# Fitting a helical minibinder to an aromatic surface on a Microviridae protein

The site on this target, a nonstructural protein from an unclassified member of the Microviridae, posed a problem of mixed chemistry. Aromatic and aliphatic side chains lay close to polar and charged ones, so a binder had to cover the greasy parts without stranding groups that would otherwise bond to water. All structures here were computed, and the effect of every edit was inferred from those predictions rather than measured.

The target sequence, possibly one domain of the protein: MVLHGYSVFDRKALVYHAPWFAVSDGAAARSFADLATDPNTSVGRHPGDYVLFLVADWDDTAGVVVPIHPALHVVDALSLVPQRQPDFFSGTDDLTRAATNRNGKEVI

The starting design, an 86-residue minibinder: SEEEEAAAKREREREAAEELLEELDELIEEAENHPQLQELLELDKELIEVYIEKVEENKLSAESLAFFIEIVRSDVEEVKEAIENQ

A model of the two together, with the target as the first chain:
Amino acid sequence: MVLHGYSVFDRKALVYHAPWFAVSDGAAARSFADLATDPNTSVGRHPGDYVLFLVADWDDTAGVVVPIHPALHVVDALSLVPQRQPDFFSGTDDLTRAATNRNGKEVI
Amino acid sequence: SEEEEAAAKREREREAAEELLEELDELIEEAENHPQLQELLELDKELIEVYIEKVEENKLSAESLAFFIEIVRSDVEEVKEAIENQ
């Protein structure tokens, strides 16, 4: 029911990329971490250039995107890049951010 | 050439997105006990279709579509885990 819109901001190009929706900041941060640890993406190659922002809410009653302006900072990609840590997401992937989710609707 | 490489990259991203649409259809059907996750995947599916069209119209960068595809893959994995744990 409650979804939130997130965007990856490229601080070098000053561009917000196409948004996606997630149930919580923690879920969005997990997806962003997948980008940040993937060497095939520019986020993974240049994590210092990318930031995750909360940019909208989805209002499922009205069927509209409600913008959040100014966008709210969620996490820097650099904070999610382990220094050669293979087990960062193993068995603990929800622990690292669940406590900071301000409106988490975690049903999974 | 650079033009040929850029066109090949766009085509690979489009093919990846189309494969993902098929996987989403299957997973949405399988996630019947997780209606909020079904709703998330339906929205992902709608946005993939919109973003493919926008890239083809030169109104969205191929990089944005590539990021979105990987985000949806992460959503797919989360839903698969939820189904396996039900």

The binder met the target mainly through its second and third helices. Helix 2 lay against the target's strand residue Phe21 and the loop before it, while helix 3 ran across target His17, Trp20 and the helix bearing Ser31 and Leu35. Each mutant carried a single edit to the best design so far and was compared with that design.

## Contacts with target Phe21 and His17

The first mutant changed Leu40 to Ala in helix 2, where the leucine had packed on target Phe21. Once this edit was introduced, the design became a weaker binder in the prediction. The model could not place it on the target with confidence. Alanine probably left too little side chain to cover the aromatic ring.

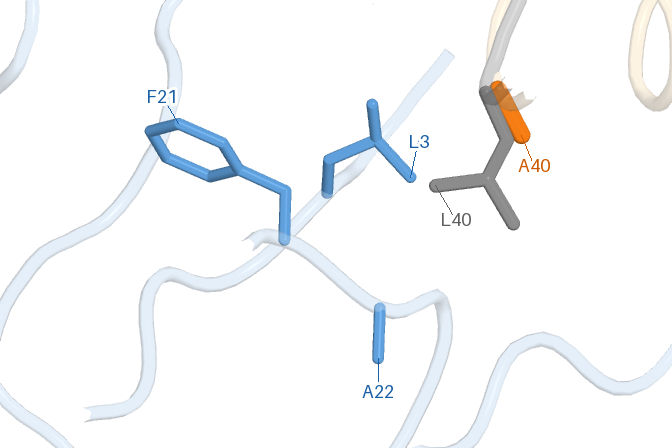
Leu40 to Ala, overlaid on the earlier design's pose near target Leu3, Phe21 and Ala22, with the old side chain gray, the new one orange and target residues blue. These views use one predicted model apiece and draw its polar contacts as dashes; the description keeps to bonds found in a majority of the models.

Leu40 to Ile kept the size of the side chain that met target Phe21 but moved its branch next to the backbone. This mutant likely ranked below the starting design as a binder. It too lacked a reliable pose, which suggested that shape mattered here as well as hydrophobic bulk.

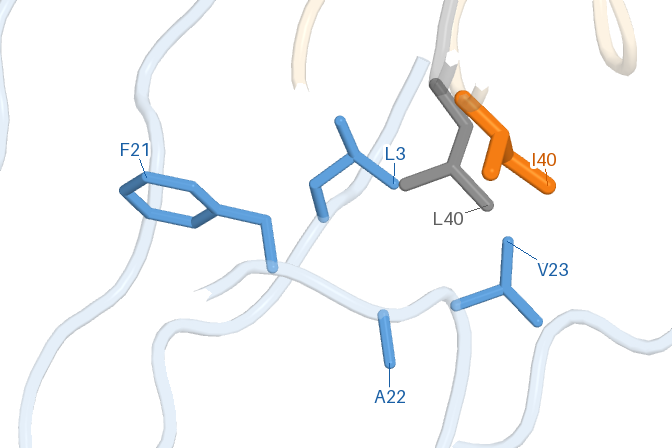
Leu40 to Ile, overlaid on the earlier design's pose, with target Leu3, Phe21, Ala22 and Val23.

In helix 3, Ser64 to Glu replaced a small residue that rested against target His17 and hydrogen-bonded to it. Under this edit, interaction with the target was predicted to be disfavoured. No dependable complex emerged. Glutamate can pair with histidine, but it may have been too long for a spot where serine already reached the ring.

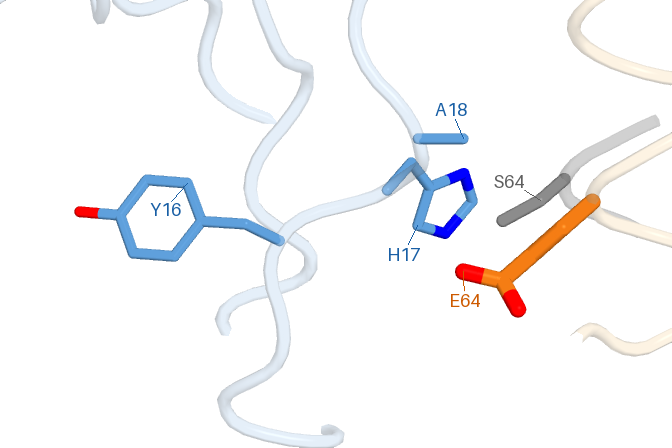
Ser64 to Glu beside target Tyr16, His17 and Ala18.

Asp44 to Asn altered a helix 2 residue that had made no consistent contact with the target. The predicted result: a far better binder. Asn44 packed on target Phe21 and hydrogen-bonded to its backbone, and binder Phe68 gained a contact with target Pro19. An amide is cheaper to bury than a carboxylate and can donate as well as accept hydrogen bonds, which likely suited backbone flanked by aromatic rings. The edit was carried forward.

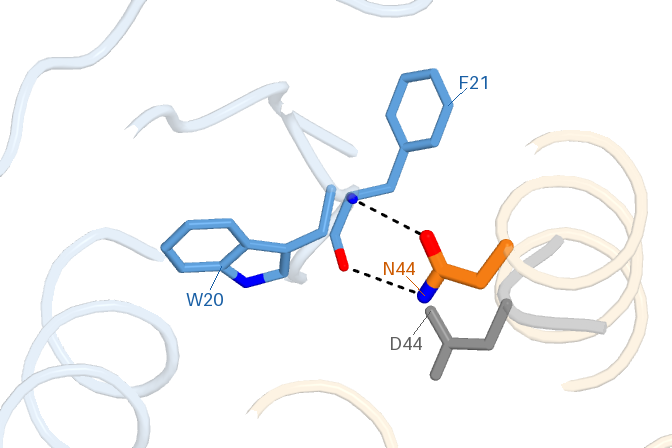
Asp44 to Asn beside target Trp20 and Phe21.

## Helix 3 across target Trp20, His17 and Leu35

Ile71 to Tyr put an aromatic ring where the binder's isoleucine had sat against target Trp20, Ser31 and Leu35. In the model, this mutant held the target far less firmly than the best design so far. The tyrosine kept Trp20 and Leu35 and reached target Val8, but left Ser31. Binder Gln36 also lost target Met1, and binder Glu63 lost its hydrogen bond to target Ser42. Such distant changes suggested that the ring had shifted the whole binder.

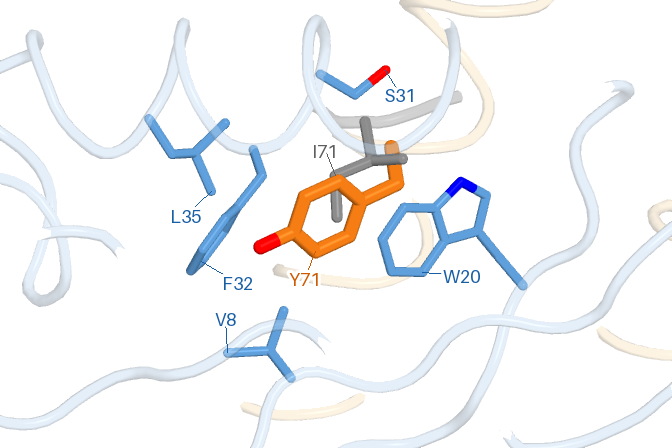
Ile71 to Tyr among target Val8, Trp20, Ser31, Phe32 and Leu35.

Ser64 to Thr added a methyl group while keeping the hydroxyl that had bonded to target His17. With this edit in place, the design became a much weaker binder by prediction. Its position on the target was uncertain. Taken with the glutamate mutant, this suggested that the binder approached His17 too closely to accept anything larger than serine.

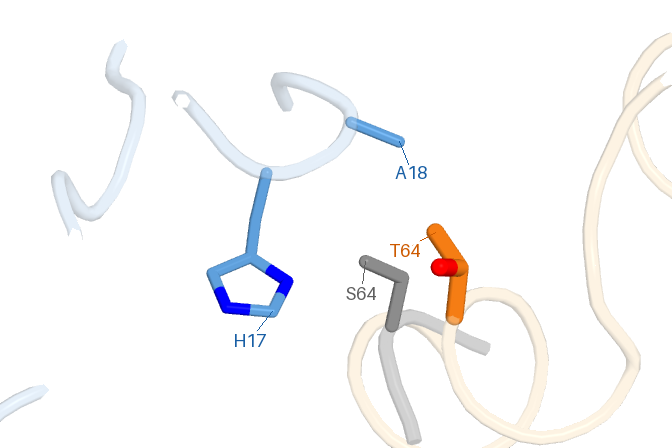
Ser64 to Thr beside target His17 and Ala18.

Phe67 to Ala removed a binder ring that had nestled among target His17, Leu35, Val43 and Tyr50. The mutant likely ranked far below the best design so far as a binder. The model found no convincing way to dock it. The phenylalanine had bridged separate stretches of the target chain, and a methyl group presumably left that hollow empty.

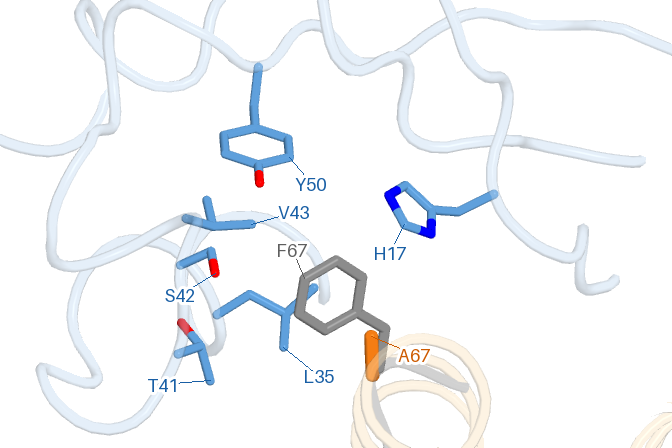
Phe67 to Ala, overlaid on the earlier design's pose, with target His17, Leu35, Thr41, Ser42, Val43 and Tyr50.

Glu63 to Arg reversed the charge of the binder residue that hydrogen-bonded to target Ser42. Interaction with the target was expected to be strongly disfavoured under this edit. There was no trustworthy pose to inspect. Arginine cannot stand in for a carboxylate as a hydrogen-bond acceptor, although its length or charge could also have been responsible.

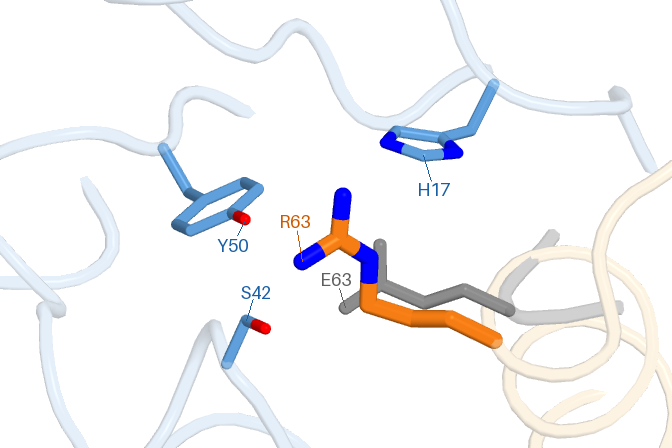
Glu63 to Arg, overlaid on the earlier design's pose, with target His17, Ser42 and Tyr50.

Glu70 to Asp shortened a binder side chain that lay on target Leu35 and brought its negative charge near target Asp38. The computed outcome: a worse binder. Asp70 still touched Leu35 and no longer crowded Asp38, but binder Glu63 lost its bond to target Ser42, which binder Phe67 now touched. Any relief from repulsion may have been outweighed by that rearrangement, or by aspartate's poorer fit in a helix.

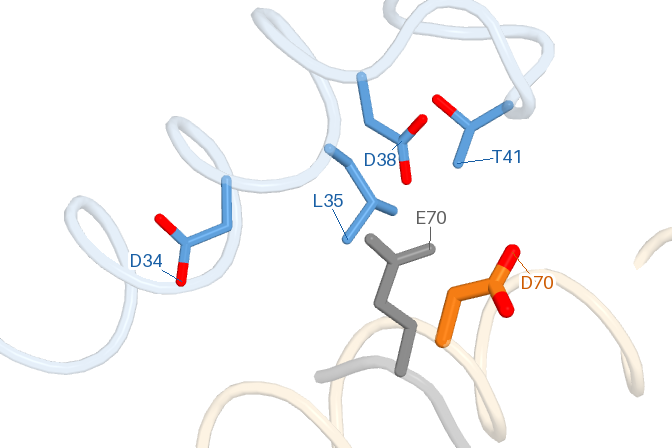
Glu70 to Asp near target Asp34, Leu35, Asp38 and Thr41.

## Around the target's amino terminus and Phe21

Gln36 to Met made a helix 2 residue that leaned on target Met1 more hydrophobic. The mutant was modelled as holding the target less firmly. Met36 kept the same partner, while binder Glu63 lost its bond to target Ser42 and binder Ile71 drew away from target Ser31. The local contacts did not explain these distant losses.

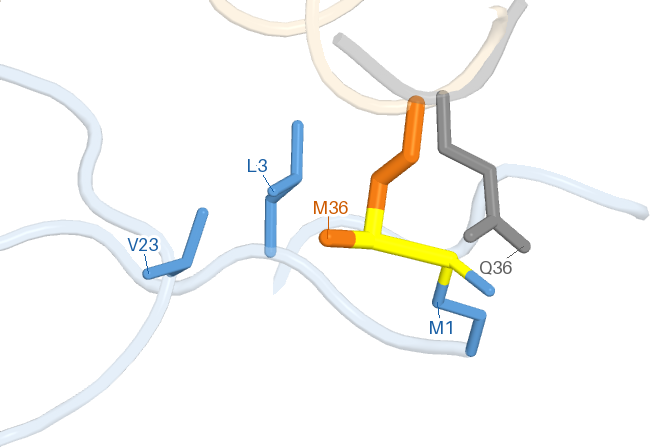
Gln36 to Met near target Met1, Leu3 and Val23.

Leu43 to Ile rearranged a helix 2 side chain that packed on target Phe21 and Trp58. Once it was introduced, the design became a far weaker binder in the prediction. Isoleucine touched the same rings, but neighbouring Asn44 stopped packing on Phe21, and the bond from binder Glu63 to target Ser42 disappeared. A branch next to the backbone may have changed how closely the helix could settle.

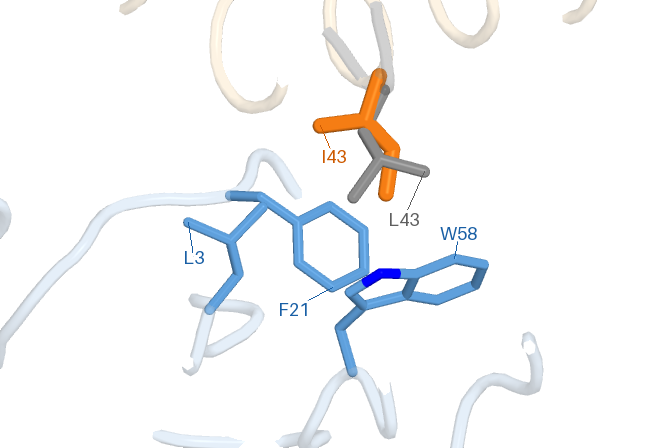
Leu43 to Ile near target Leu3, Phe21 and Trp58.

Asp75 to Gln changed a helix 3 residue that had only grazed target Trp20, Phe21, Ala27 and Ser31. With this edit, the binder likely ranked far above the best design so far. Gln75 formed a hydrogen bond to the backbone of target Phe21. The longer, neutral side chain probably reached a backbone group that aspartate could not, while sparing the interface a partly buried charge. This edit joined Asn44 in all later mutants.

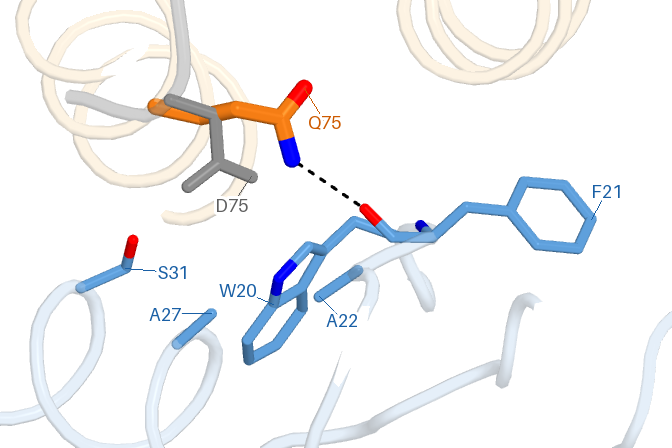
Asp75 to Gln near target Trp20, Phe21, Ala22, Ala27 and Ser31.

Leu40 to Gln placed an amide where the binder's leucine now packed on target Leu3, Phe21 and Ala22. Under this edit, the interaction was predicted to be disfavoured. Gln40 kept Leu3 and Ala22 and bonded to the backbone of target Val23, but it lost Phe21. Binder Gln36 picked up Val23, and binder Glu70 came off target Asp38. The new hydrogen bond apparently did not repay the loss of hydrophobic cover on the ring.

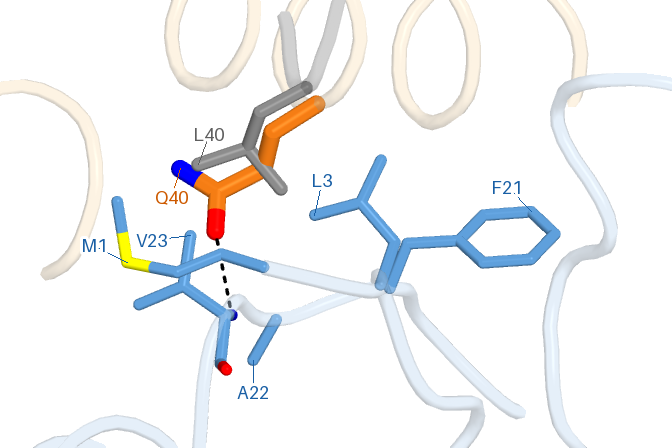
Leu40 to Gln near target Met1, Leu3, Phe21, Ala22 and Val23.

## The polar face of the target helix

Glu78 to His replaced the helix 3 acid that formed a salt bridge with target Arg30. The prediction: a worse binder. His78 packed on Arg30 and hydrogen-bonded to both it and target Asp34. Binder Glu81 took up a salt bridge with the arginine, while binder Glu70 lost its packing on target Asp38. Despite the richer network, a mostly neutral histidine was probably a poorer partner for Arg30 than the original glutamate.

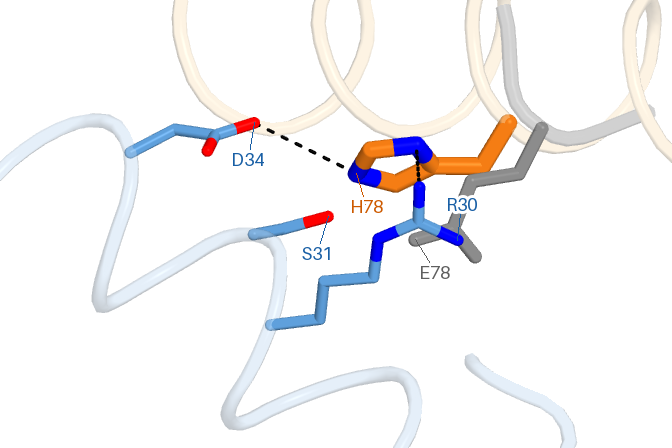
Glu78 to His beside target Arg30, Ser31 and Asp34.

Ser74 to Ile exchanged a binder residue that sat against target Ser31 and hydrogen-bonded to target Asp34 for a larger, nonpolar one. This mutant was computed to hold the target less firmly. Ile74 touched both residues but could not make the hydrogen bond, and binder Glu70 again parted from target Asp38. Covering a carboxylate while removing its polar partner was the likely cost.

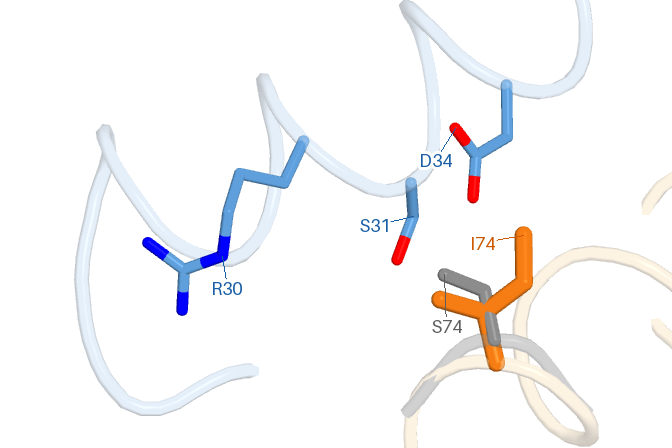
Ser74 to Ile beside target Arg30, Ser31 and Asp34.

## The patches around target Leu3 and Trp20

Leu40 to Ala was tried again, now alongside Asn44 and Gln75, trimming the side chain that covered target Leu3, Phe21 and Ala22. With the edit introduced, the design was predicted to become a weaker binder. This time it had a usable pose, in which Ala40 touched only Leu3. Binder Gln36 and Leu37 moved onto target Val23, and Gln36 bonded to the backbone of target Val2. Meanwhile binder Glu63, Phe67 and Glu70 lost contacts with target Ser42, Leu35 and Asp38, respectively. The binder seemed to have tipped toward the gap at the expense of helix 3.

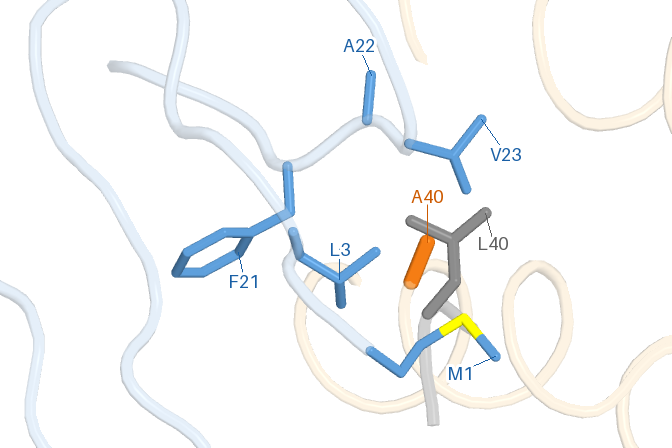
Leu40 to Ala near target Met1, Leu3, Phe21, Ala22 and Val23.

Leu40 to Val offered the same patch of target Leu3, Phe21 and Ala22 a shorter, branched side chain. The mutant likely ranked far below the best design so far as a binder. Val40 kept all those partners and added target Val23, yet helix 3 lost the same contacts as in the alanine mutant, with binder Phe67 now touching target Ser42. Valine fared worse than the smaller alanine, so size alone was not the explanation. As with isoleucine, branching beside the backbone may have suited this helix position poorly.

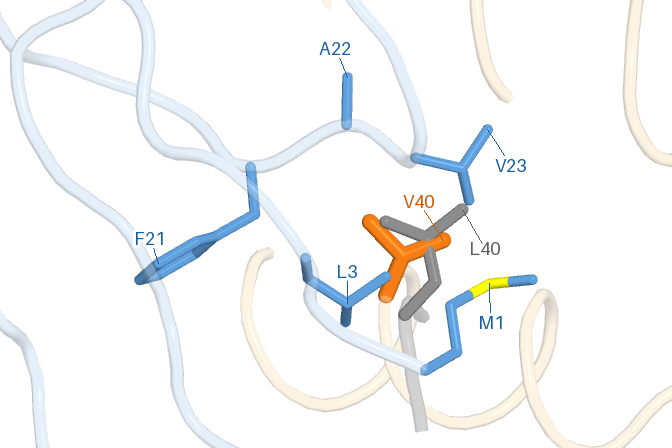
Leu40 to Val near target Met1, Leu3, Phe21, Ala22 and Val23.

Ile71 to Gln introduced a polar group where the binder's isoleucine packed on target Trp20, Ser31 and Leu35. Under this edit, interaction with the target was expected to be disfavoured. Gln71 retained those contacts and hydrogen-bonded to the backbone of target Phe32, while binder Glu70 lost its packing on target Asp38. Burying an amide between tryptophan and leucine probably cost more than the bond returned. Together with the tyrosine mutant, this pointed to a pocket suited to a compact, nonpolar side chain.

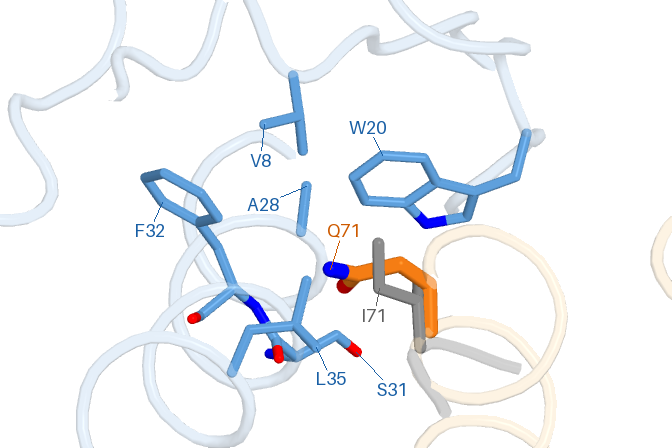
Ile71 to Gln among target Val8, Trp20, Ala28, Ser31, Phe32 and Leu35.

## The whole interface

The best design overall carried Asp44 to Asn and Asp75 to Gln. It was predicted to bind far better than the starting design, and its interface was modelled with confidence.

Its sequence: SEEEEAAAKREREREAAEELLEELDELIEEAENHPQLQELLELNKELIEVYIEKVEENKLSAESLAFFIEIVRSQVEEVKEAIENQ

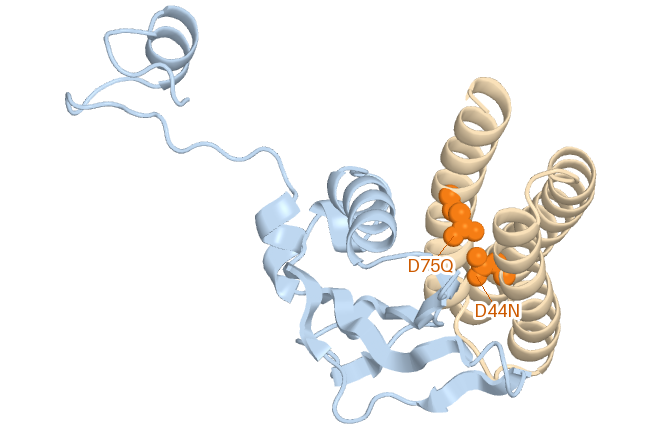
The final complex, with the target pale blue, the binder pale orange and the side chains that differ from the start shown as orange spheres.

The predictions favoured a binder that both covered target Phe21 and bonded to its backbone. Neutral amides at binder positions 44 and 75 supplied those bonds in place of poorly engaged aspartates. Leucines at 40 and 43 supplied cover, Phe67 filled the hollow among target His17, Leu35, Val43 and Tyr50, and Ile71 fitted against target Trp20. Binder Leu47, Tyr51, Leu60 and Phe68 lined the target's stretch from Ala18 to Phe21, but were never varied.

Around this core, the predictions favoured small serines at binder positions 64 and 74, facing target His17 and Asp34, and glutamates at 63 and 78, facing target Ser42 and Arg30. Gln36 and Glu70 also outperformed the single alternative tried for each. They argued against branching next to the backbone at 40 and 43, added bulk at 64 or 71, a stripped-down side chain at 40 or 67, and a positive charge at 63. A new backbone hydrogen bond was favoured where it replaced an idle acid, but not where it displaced a well-fitted hydrophobic side chain.